# Mutating a nanobody against an EthD domain-containing protein

The target is an EthD domain-containing protein from a Spirochaetota bacterium.

Target sequence: MMKVYTLHKLKKGSTMEDYKKWSPEDQRVNHEHPLVKSFEVYEVIGADKNTLPEIPLGKDAPFDVIEITEVESWEDFVKLCKDDKLEEIEKTWTEKFLDEDSLVVIAVRKI

Starting nanobody, numbered sequentially along the chain: EVKLVESGGGLVQPGGSLRLSCAASGSFTHLKTLGWYRQTPGKQRDLVADILSSGKTNYGDSVKGRFTISRDNTKNTVYLQMNSLKPEDTAVYYCYGRGVMVAEYWGQGTQVTVSS

Co-folded model of the target and the binder:
Amino acid sequence: MMKVYTLHKLKKGSTMEDYKKWSPEDQRVNHEHPLVKSFEVYEVIGADKNTLPEIPLGKDAPFDVIEITEVESWEDFVKLCKDDKLEEIEKTWTEKFLDEDSLVVIAVRKI
Amino acid sequence: EVKLVESGGGLVQPGGSLRLSCAASGSFTHLKTLGWYRQTPGKQRDLVADILSSGKTNYGDSVKGRFTISRDNTKNTVYLQMNSLKPEDTAVYYCYGRGVMVAEYWGQGTQVTVSS
Repeated sequence: MMKVYTLHKLKKGSTMEDYKKWSPEDQRVNHEHPLVKSFEVYEVIGADKNTLPEIPLGKDAPFDVIEITEVESWEDFVKLCKDDKLEEIEKTWTEKFLDEDSLVVIAVRKI
Repeated sequence: EVKLVESGGGLVQPGGSLRLSCAASGSFTHLKTLGWYRQTPGKQRDLVADILSSGKTNYGDSVKGRFTISRDNTKNTVYLQMNSLKPEDTAVYYCYGRGVMVAEYWGQGTQVTVSS
């Protein structure tokens, strides 16, 4: 069992408001997929790059959105990424919301 | 499922030219990377060239200045113009694609033979 973090900025010209209107459909399609054990989407509200904890949370974060997908294996995540069932939501995501150059994909395992 | 379909391979004399084409067909997947690898018998596949959806290109050292890669994002099609061909360019050429995520796709390969 692993979690895959997909981190990205929104495409120039799109807004978090528009993303939030679309995201429920994206989440529904992912939740219905048999390879997906859980799927969570988070808005990044800030980042702290300072060593002084009393400084207000900075607004210039390297990402706008974090998706967390739980799957049994990396191979299952690759299968999910190729699945025709996700085609329409992936098309919309790529065309309207994804800043491709910002995209980072990280697989993690609990210690 | 995305399928990559190559065309344009064949037999050509040294110093000649060929143009390879590869189109993505089937279900839609936005392909961030399109490109070409080649393989001779007994060796690993080597990068020939790739091109990102942004237009950024990379070339293998042995083909720089002789080969030109280009893409048509509206057709999800990549082209490889191969000029000044040498016998050493003889190989099976594979179309390669990668989505914005981790999915990778390979064509079935097309033979390019450069000989007298």

All structures and binding effects described here are computed predictions, and none has been measured.

## 1. S27F

S27F, in the binder's CDR1, is predicted to strengthen binding. The serine hydrogen-bonds to target D84, whereas the phenylalanine lies against the helical target residues E87, E88 and K91. Though charged at their tips, these side chains have aliphatic stems that probably suit a ring. Nearby, binder F28 gains contact with target T94, and the backbone hydrogen bond to target E87 passes from F28 to binder E1, whose charge now sits near the like charge of target D84. This variant becomes the baseline.

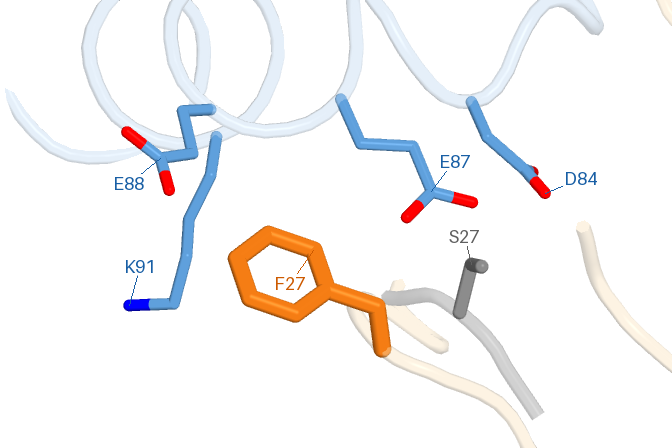
S27F beside target D84, E87, E88 and K91, with the old side chain gray, the new one orange and target residues blue. Here and below, any dashes link polar atoms that lie close in one sampled model; a bond that most other predictions lack is treated as absent in the text.

## 2. M101L

M101L, in CDR3, is predicted to be harmless but no help. Methionine reaches across a largely hydrophobic target patch of T6, F77, C81, W93, L103 and V105, while leucine keeps only C81 and W93. Those may be the contacts that matter most, though the structure does not settle why the others can go. The baseline keeps M101.

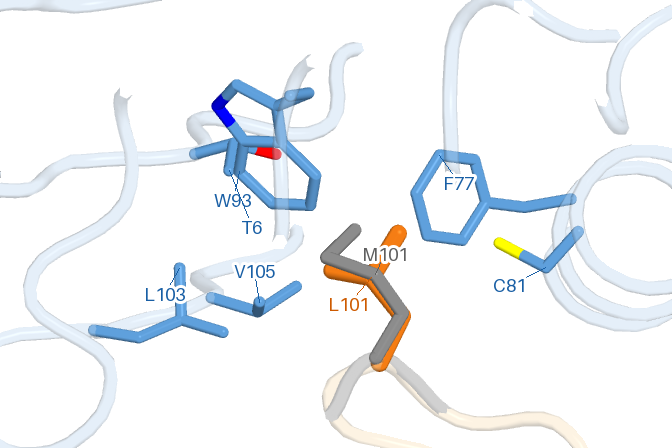
M101L among target T6, F77, C81, W93, L103 and V105.

## 3. V102L

The predicted effect of V102L is strongly negative. This CDR3 valine nestles against target W74, F77, V78 and C81, and with leucine the nanobody can no longer be placed reliably. Both residues are hydrophobic, so the likely trouble is leucine's longer reach. The mutation is dropped.

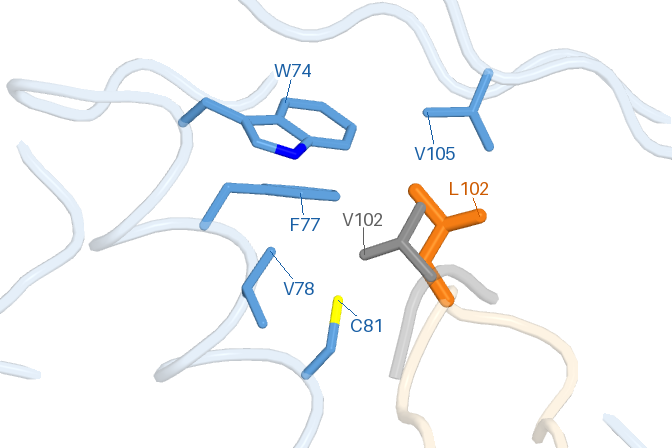
V102L with target W74, F77, V78 and C81.

## 4. K32Y/Y105D

K32Y/Y105D is predicted to weaken binding severely. In the baseline, K32 of CDR1 only grazes target E100 and D101, and Y105 of CDR3 rests on target K82. The variant has no dependable bound structure to inspect. Removing a positive charge near acidic residues could hurt, as could taking the ring off the target lysine, but the effects cannot be separated. Neither mutation is kept.

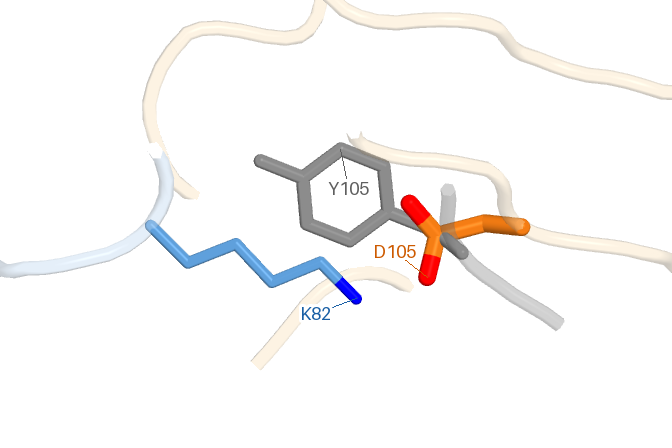
Y105D next to target K82.

## 5. V102I

V102I is predicted to impair binding. Like valine, isoleucine touches target W74, F77, V78 and C81, but over in CDR1, F27 loses target K91. The extra carbon may nudge the binder out of position, which would fit a site with little spare room. The baseline stays as it is.

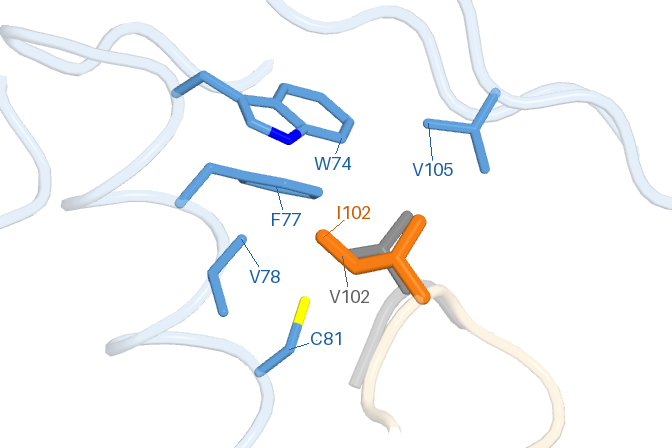
V102I against target W74, F77, V78 and C81.

## 6. V102P

V102P is predicted to improve binding. Proline keeps target W74, F77 and C81 and lets go of V78, while target L103 switches partners from binder M101 to V100. The contacts alone do not explain the gain. A compact ring that also restrains the loop backbone plausibly fits where the longer leucine and isoleucine do not. P102 joins F27 in the baseline.

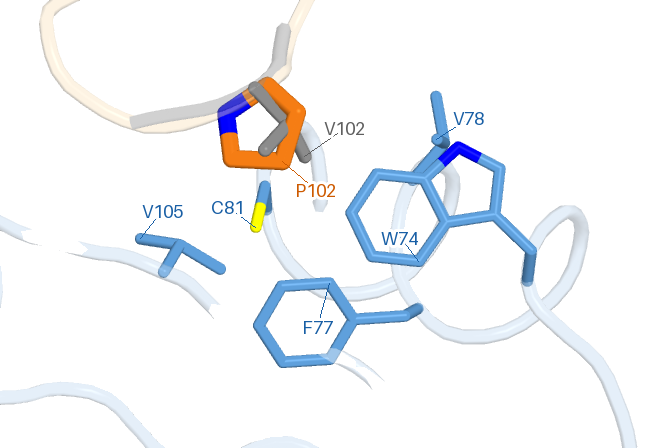
V102P facing target W74, F77, V78 and C81.

## 7. V100Y

For V100Y, in CDR3, the predicted effect is negative. Valine touches target E100 and L103; tyrosine adds a hydrogen bond to E100 but leaves L103. In CDR1, F28 also loses target E95, and H30 stops packing against target E100. The larger ring seems to disturb more than its hydrogen bond repays, and V100 stays.

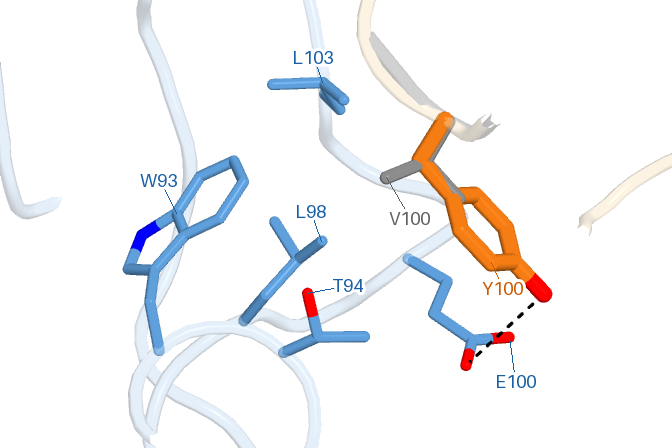
V100Y amid target W93, T94, L98, E100 and L103.

## 8. F28L/H30N

The CDR1 pair F28L/H30N is predicted to be harmful. Binder F28 spreads over target E90, K91, T94 and E95, whereas leucine finds no lasting partner. Binder H30 lies against target T94 and E100 and hydrogen-bonds to the latter, while asparagine offers only a hydrogen bond to T94. Both smaller side chains give up packing, so either could be responsible. The pair is discarded.

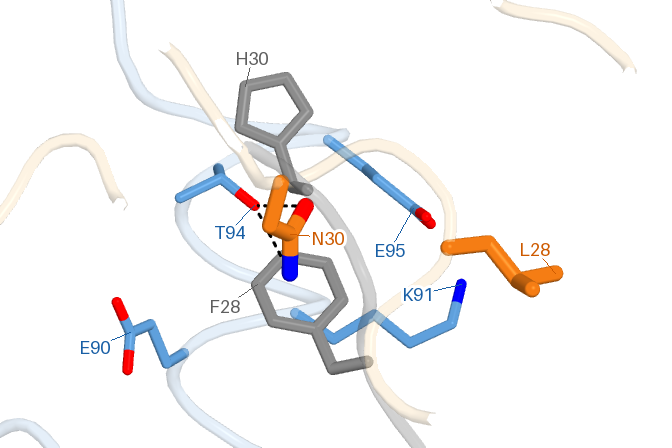
F28L/H30N near target E90, K91, T94 and E95, with the old binder superimposed on the new pose.

## 9. F28D/M101F

F28D/M101F is predicted to impair binding greatly. No trustworthy pose emerges, so any explanation rests on the old contacts. Aspartate would replace the binder's ring with a negative charge near target E90 and E95. Phenylalanine would put a rigid ring where flexible methionine fits among target T6, F77, C81, W93 and V105. Either or both could be at fault, and neither is carried forward.

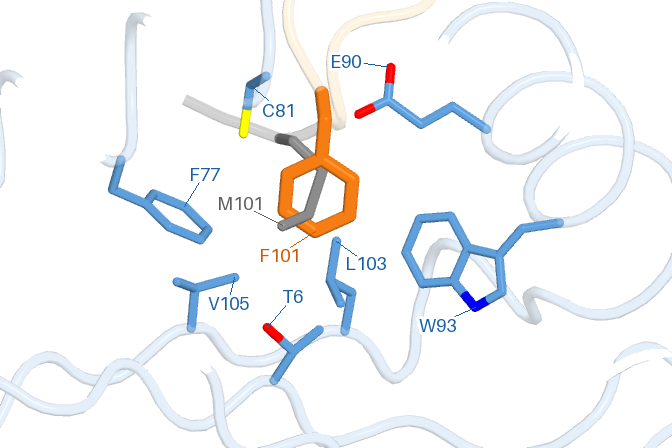
M101F with target T6, F77, C81, E90, W93, L103 and V105.

## 10. Y105P

Y105P has a large negative predicted effect. The binder's tyrosine leans on target K82, and with proline the placement of the nanobody becomes uncertain. Proline removes both the aromatic surface and a backbone NH, so lost packing or a distorted CDR3 base could be the cause. The earlier variant containing Y105D also lacks this ring, which is consistent with a role for it. Y105 remains.

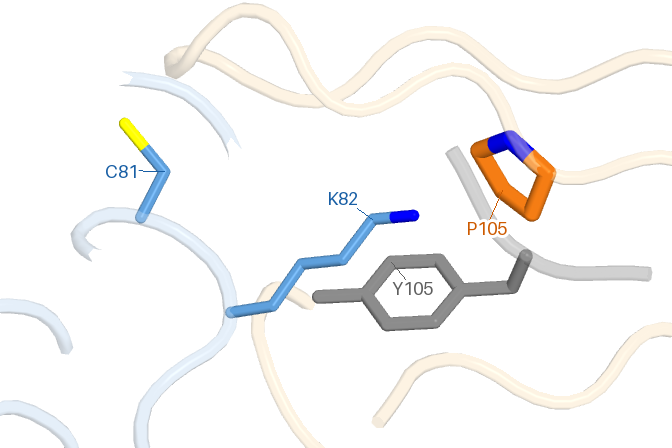
Y105P beside target C81 and K82.

## 11. H30Y

H30Y is predicted to weaken binding. Tyrosine keeps target T94 and picks up K91, but loses the histidine's packing and hydrogen bond with target E100. Its neighbours suffer too, as binder F27 parts from target E88 and binder F28 from target T94. In this setting the larger ring appears to compete with them for the same helical surface. The baseline is unchanged.

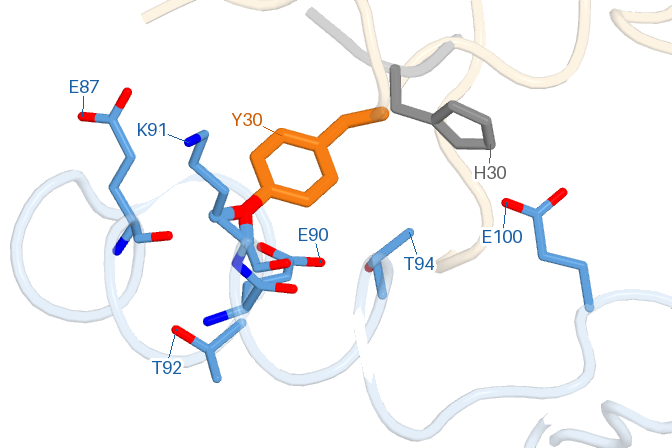
H30Y among target E87, E90, K91, T92, T94 and E100.

## 12. K32R/T33I

K32R/T33I, in CDR1, is predicted to be helpful. Where lysine only brushes target E100 and D101, arginine lies along E100 and forms salt bridges with both, a good use of its long reach and broad guanidinium group. Binder position 33 makes no persistent target contact as either threonine or isoleucine. The salt bridges are the visible explanation, but an effect of I33 on the loop cannot be excluded. Both mutations enter the baseline.

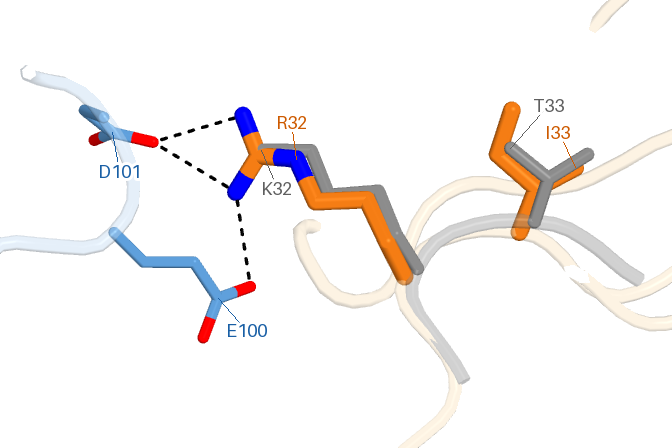
K32R/T33I with target E100 and D101.

## 13. F28G/P102V

The predicted effect of F28G/P102V is sharply negative. Glycine gives up the ring's hold on target E90, K91, T94 and E95, making only a backbone hydrogen bond to E87. Binder E1 loses its own bond to E87, and binder F27 loses target E88 and K91. In CDR3, valine at 102 regains target V78, and V100 picks up target T94. Reverting the proline undoes an earlier gain, so the damage probably has a CDR3 share as well as a CDR1 share. The variant is set aside.

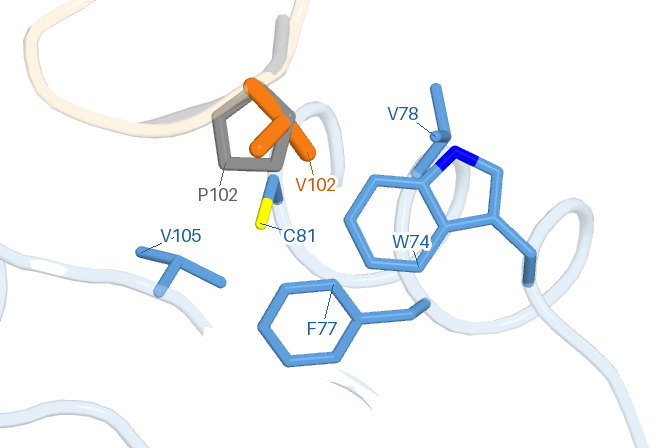
P102V against target W74, F77, V78 and C81.

## 14. H30R

H30R is predicted to impair binding. Arginine forms a salt bridge with target E100 but gives up the histidine's contact with T94. Binder F27 again comes away from target E88 and K91, and binder E1 loses its backbone bond to target E87. With binder R32 already paired to E100, another positive charge may add too little to offset these losses. The baseline retains H30.

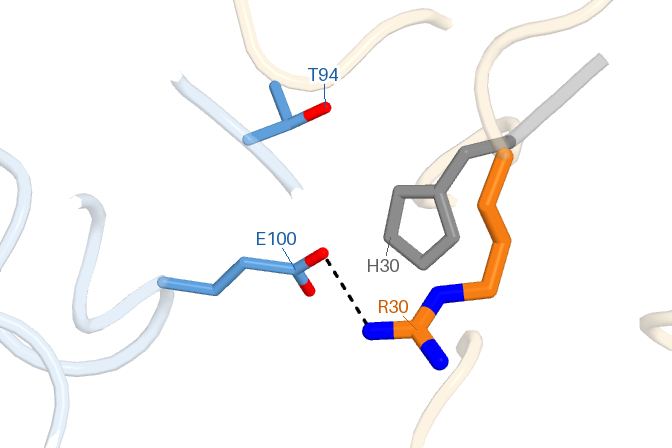
H30R near target T94 and E100.

## 15. H30Y/G99K

H30Y/G99K is predicted to strengthen binding. This time tyrosine preserves the histidine's contacts, touching target T94 and E100 and hydrogen-bonding to E100. In CDR3, where glycine has no stable partner, K99 lies against target E90 and forms a salt bridge with it. It is tempting to credit the lysine, since H30Y alone is predicted to be harmful. That comparison predates K32R/T33I, however, and G99K is not tried alone, so the gain belongs to the pair. Both are carried forward.

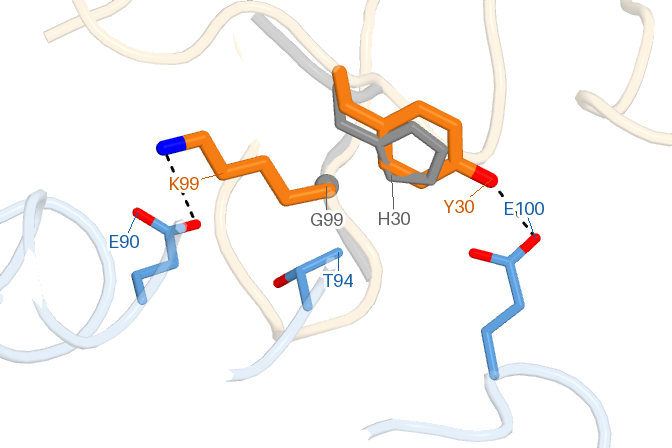
H30Y/G99K with target E90, T94 and E100.

## 16. F28Y

F28Y is predicted to leave binding essentially unchanged. Tyrosine covers target E90, K91, T94 and E95 just as phenylalanine does, while S53 in CDR2 loses its hydrogen bond to target E100. The ring seems to do the work, with no net benefit from the hydroxyl. F28 stays.

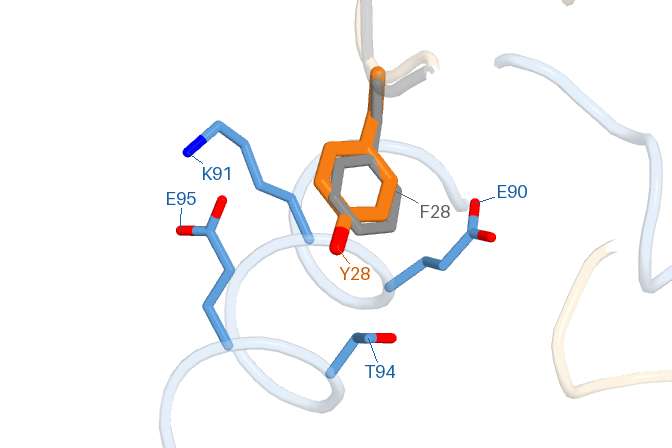
F28Y over target E90, K91, T94 and E95.

## The final design and what the target favors

The best design carries S27F/H30Y/K32R/T33I/G99K/V102P. It is predicted to bind far more strongly than the starting nanobody, and its interface is modelled with confidence.

Final sequence: EVKLVESGGGLVQPGGSLRLSCAASGFFTYLRILGWYRQTPGKQRDLVADILSSGKTNYGDSVKGRFTISRDNTKNTVYLQMNSLKPEDTAVYYCYGRKVMPAEYWGQGTQVTVSS

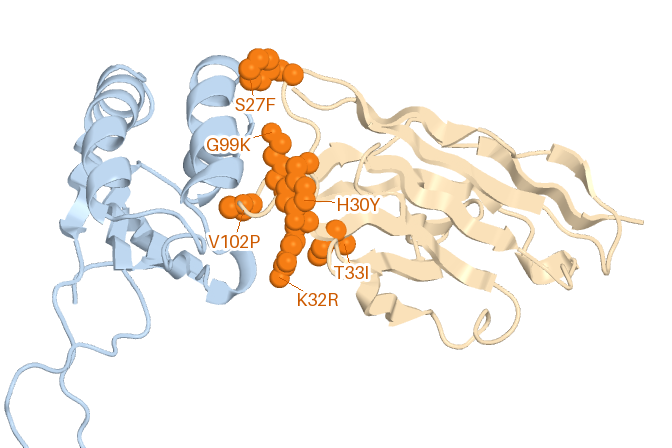
The whole final complex, with the target pale blue, the binder pale orange and side chains that differ from the start as orange spheres.

In CDR1, the predictions favor aromatic rings laid over the target's charged helical surface from E87 to E95: phenylalanine at binder position 27, and phenylalanine or tyrosine at 28. Position 30 does best when it touches target T94 while hydrogen-bonding to E100, which histidine does and tyrosine can, depending on its surroundings. Positive side chains that reach target acids also appear favorable, with binder R32 at E100 and D101 and binder K99 at E90, although each arrives with a second mutation.

In CDR3, the predictions favor closely fitted nonpolar residues on the hydrophobic patch around target F77, C81 and W93. That means valine at binder position 100, methionine or leucine at 101, and compact proline at 102, with Y105 kept against target K82.

They disfavor longer side chains at binder position 102, tyrosine at 100, proline at 105 and variants that strip the ring from 28. They also argue against trading established packing for a new hydrogen bond or salt bridge, as V100Y and H30R do.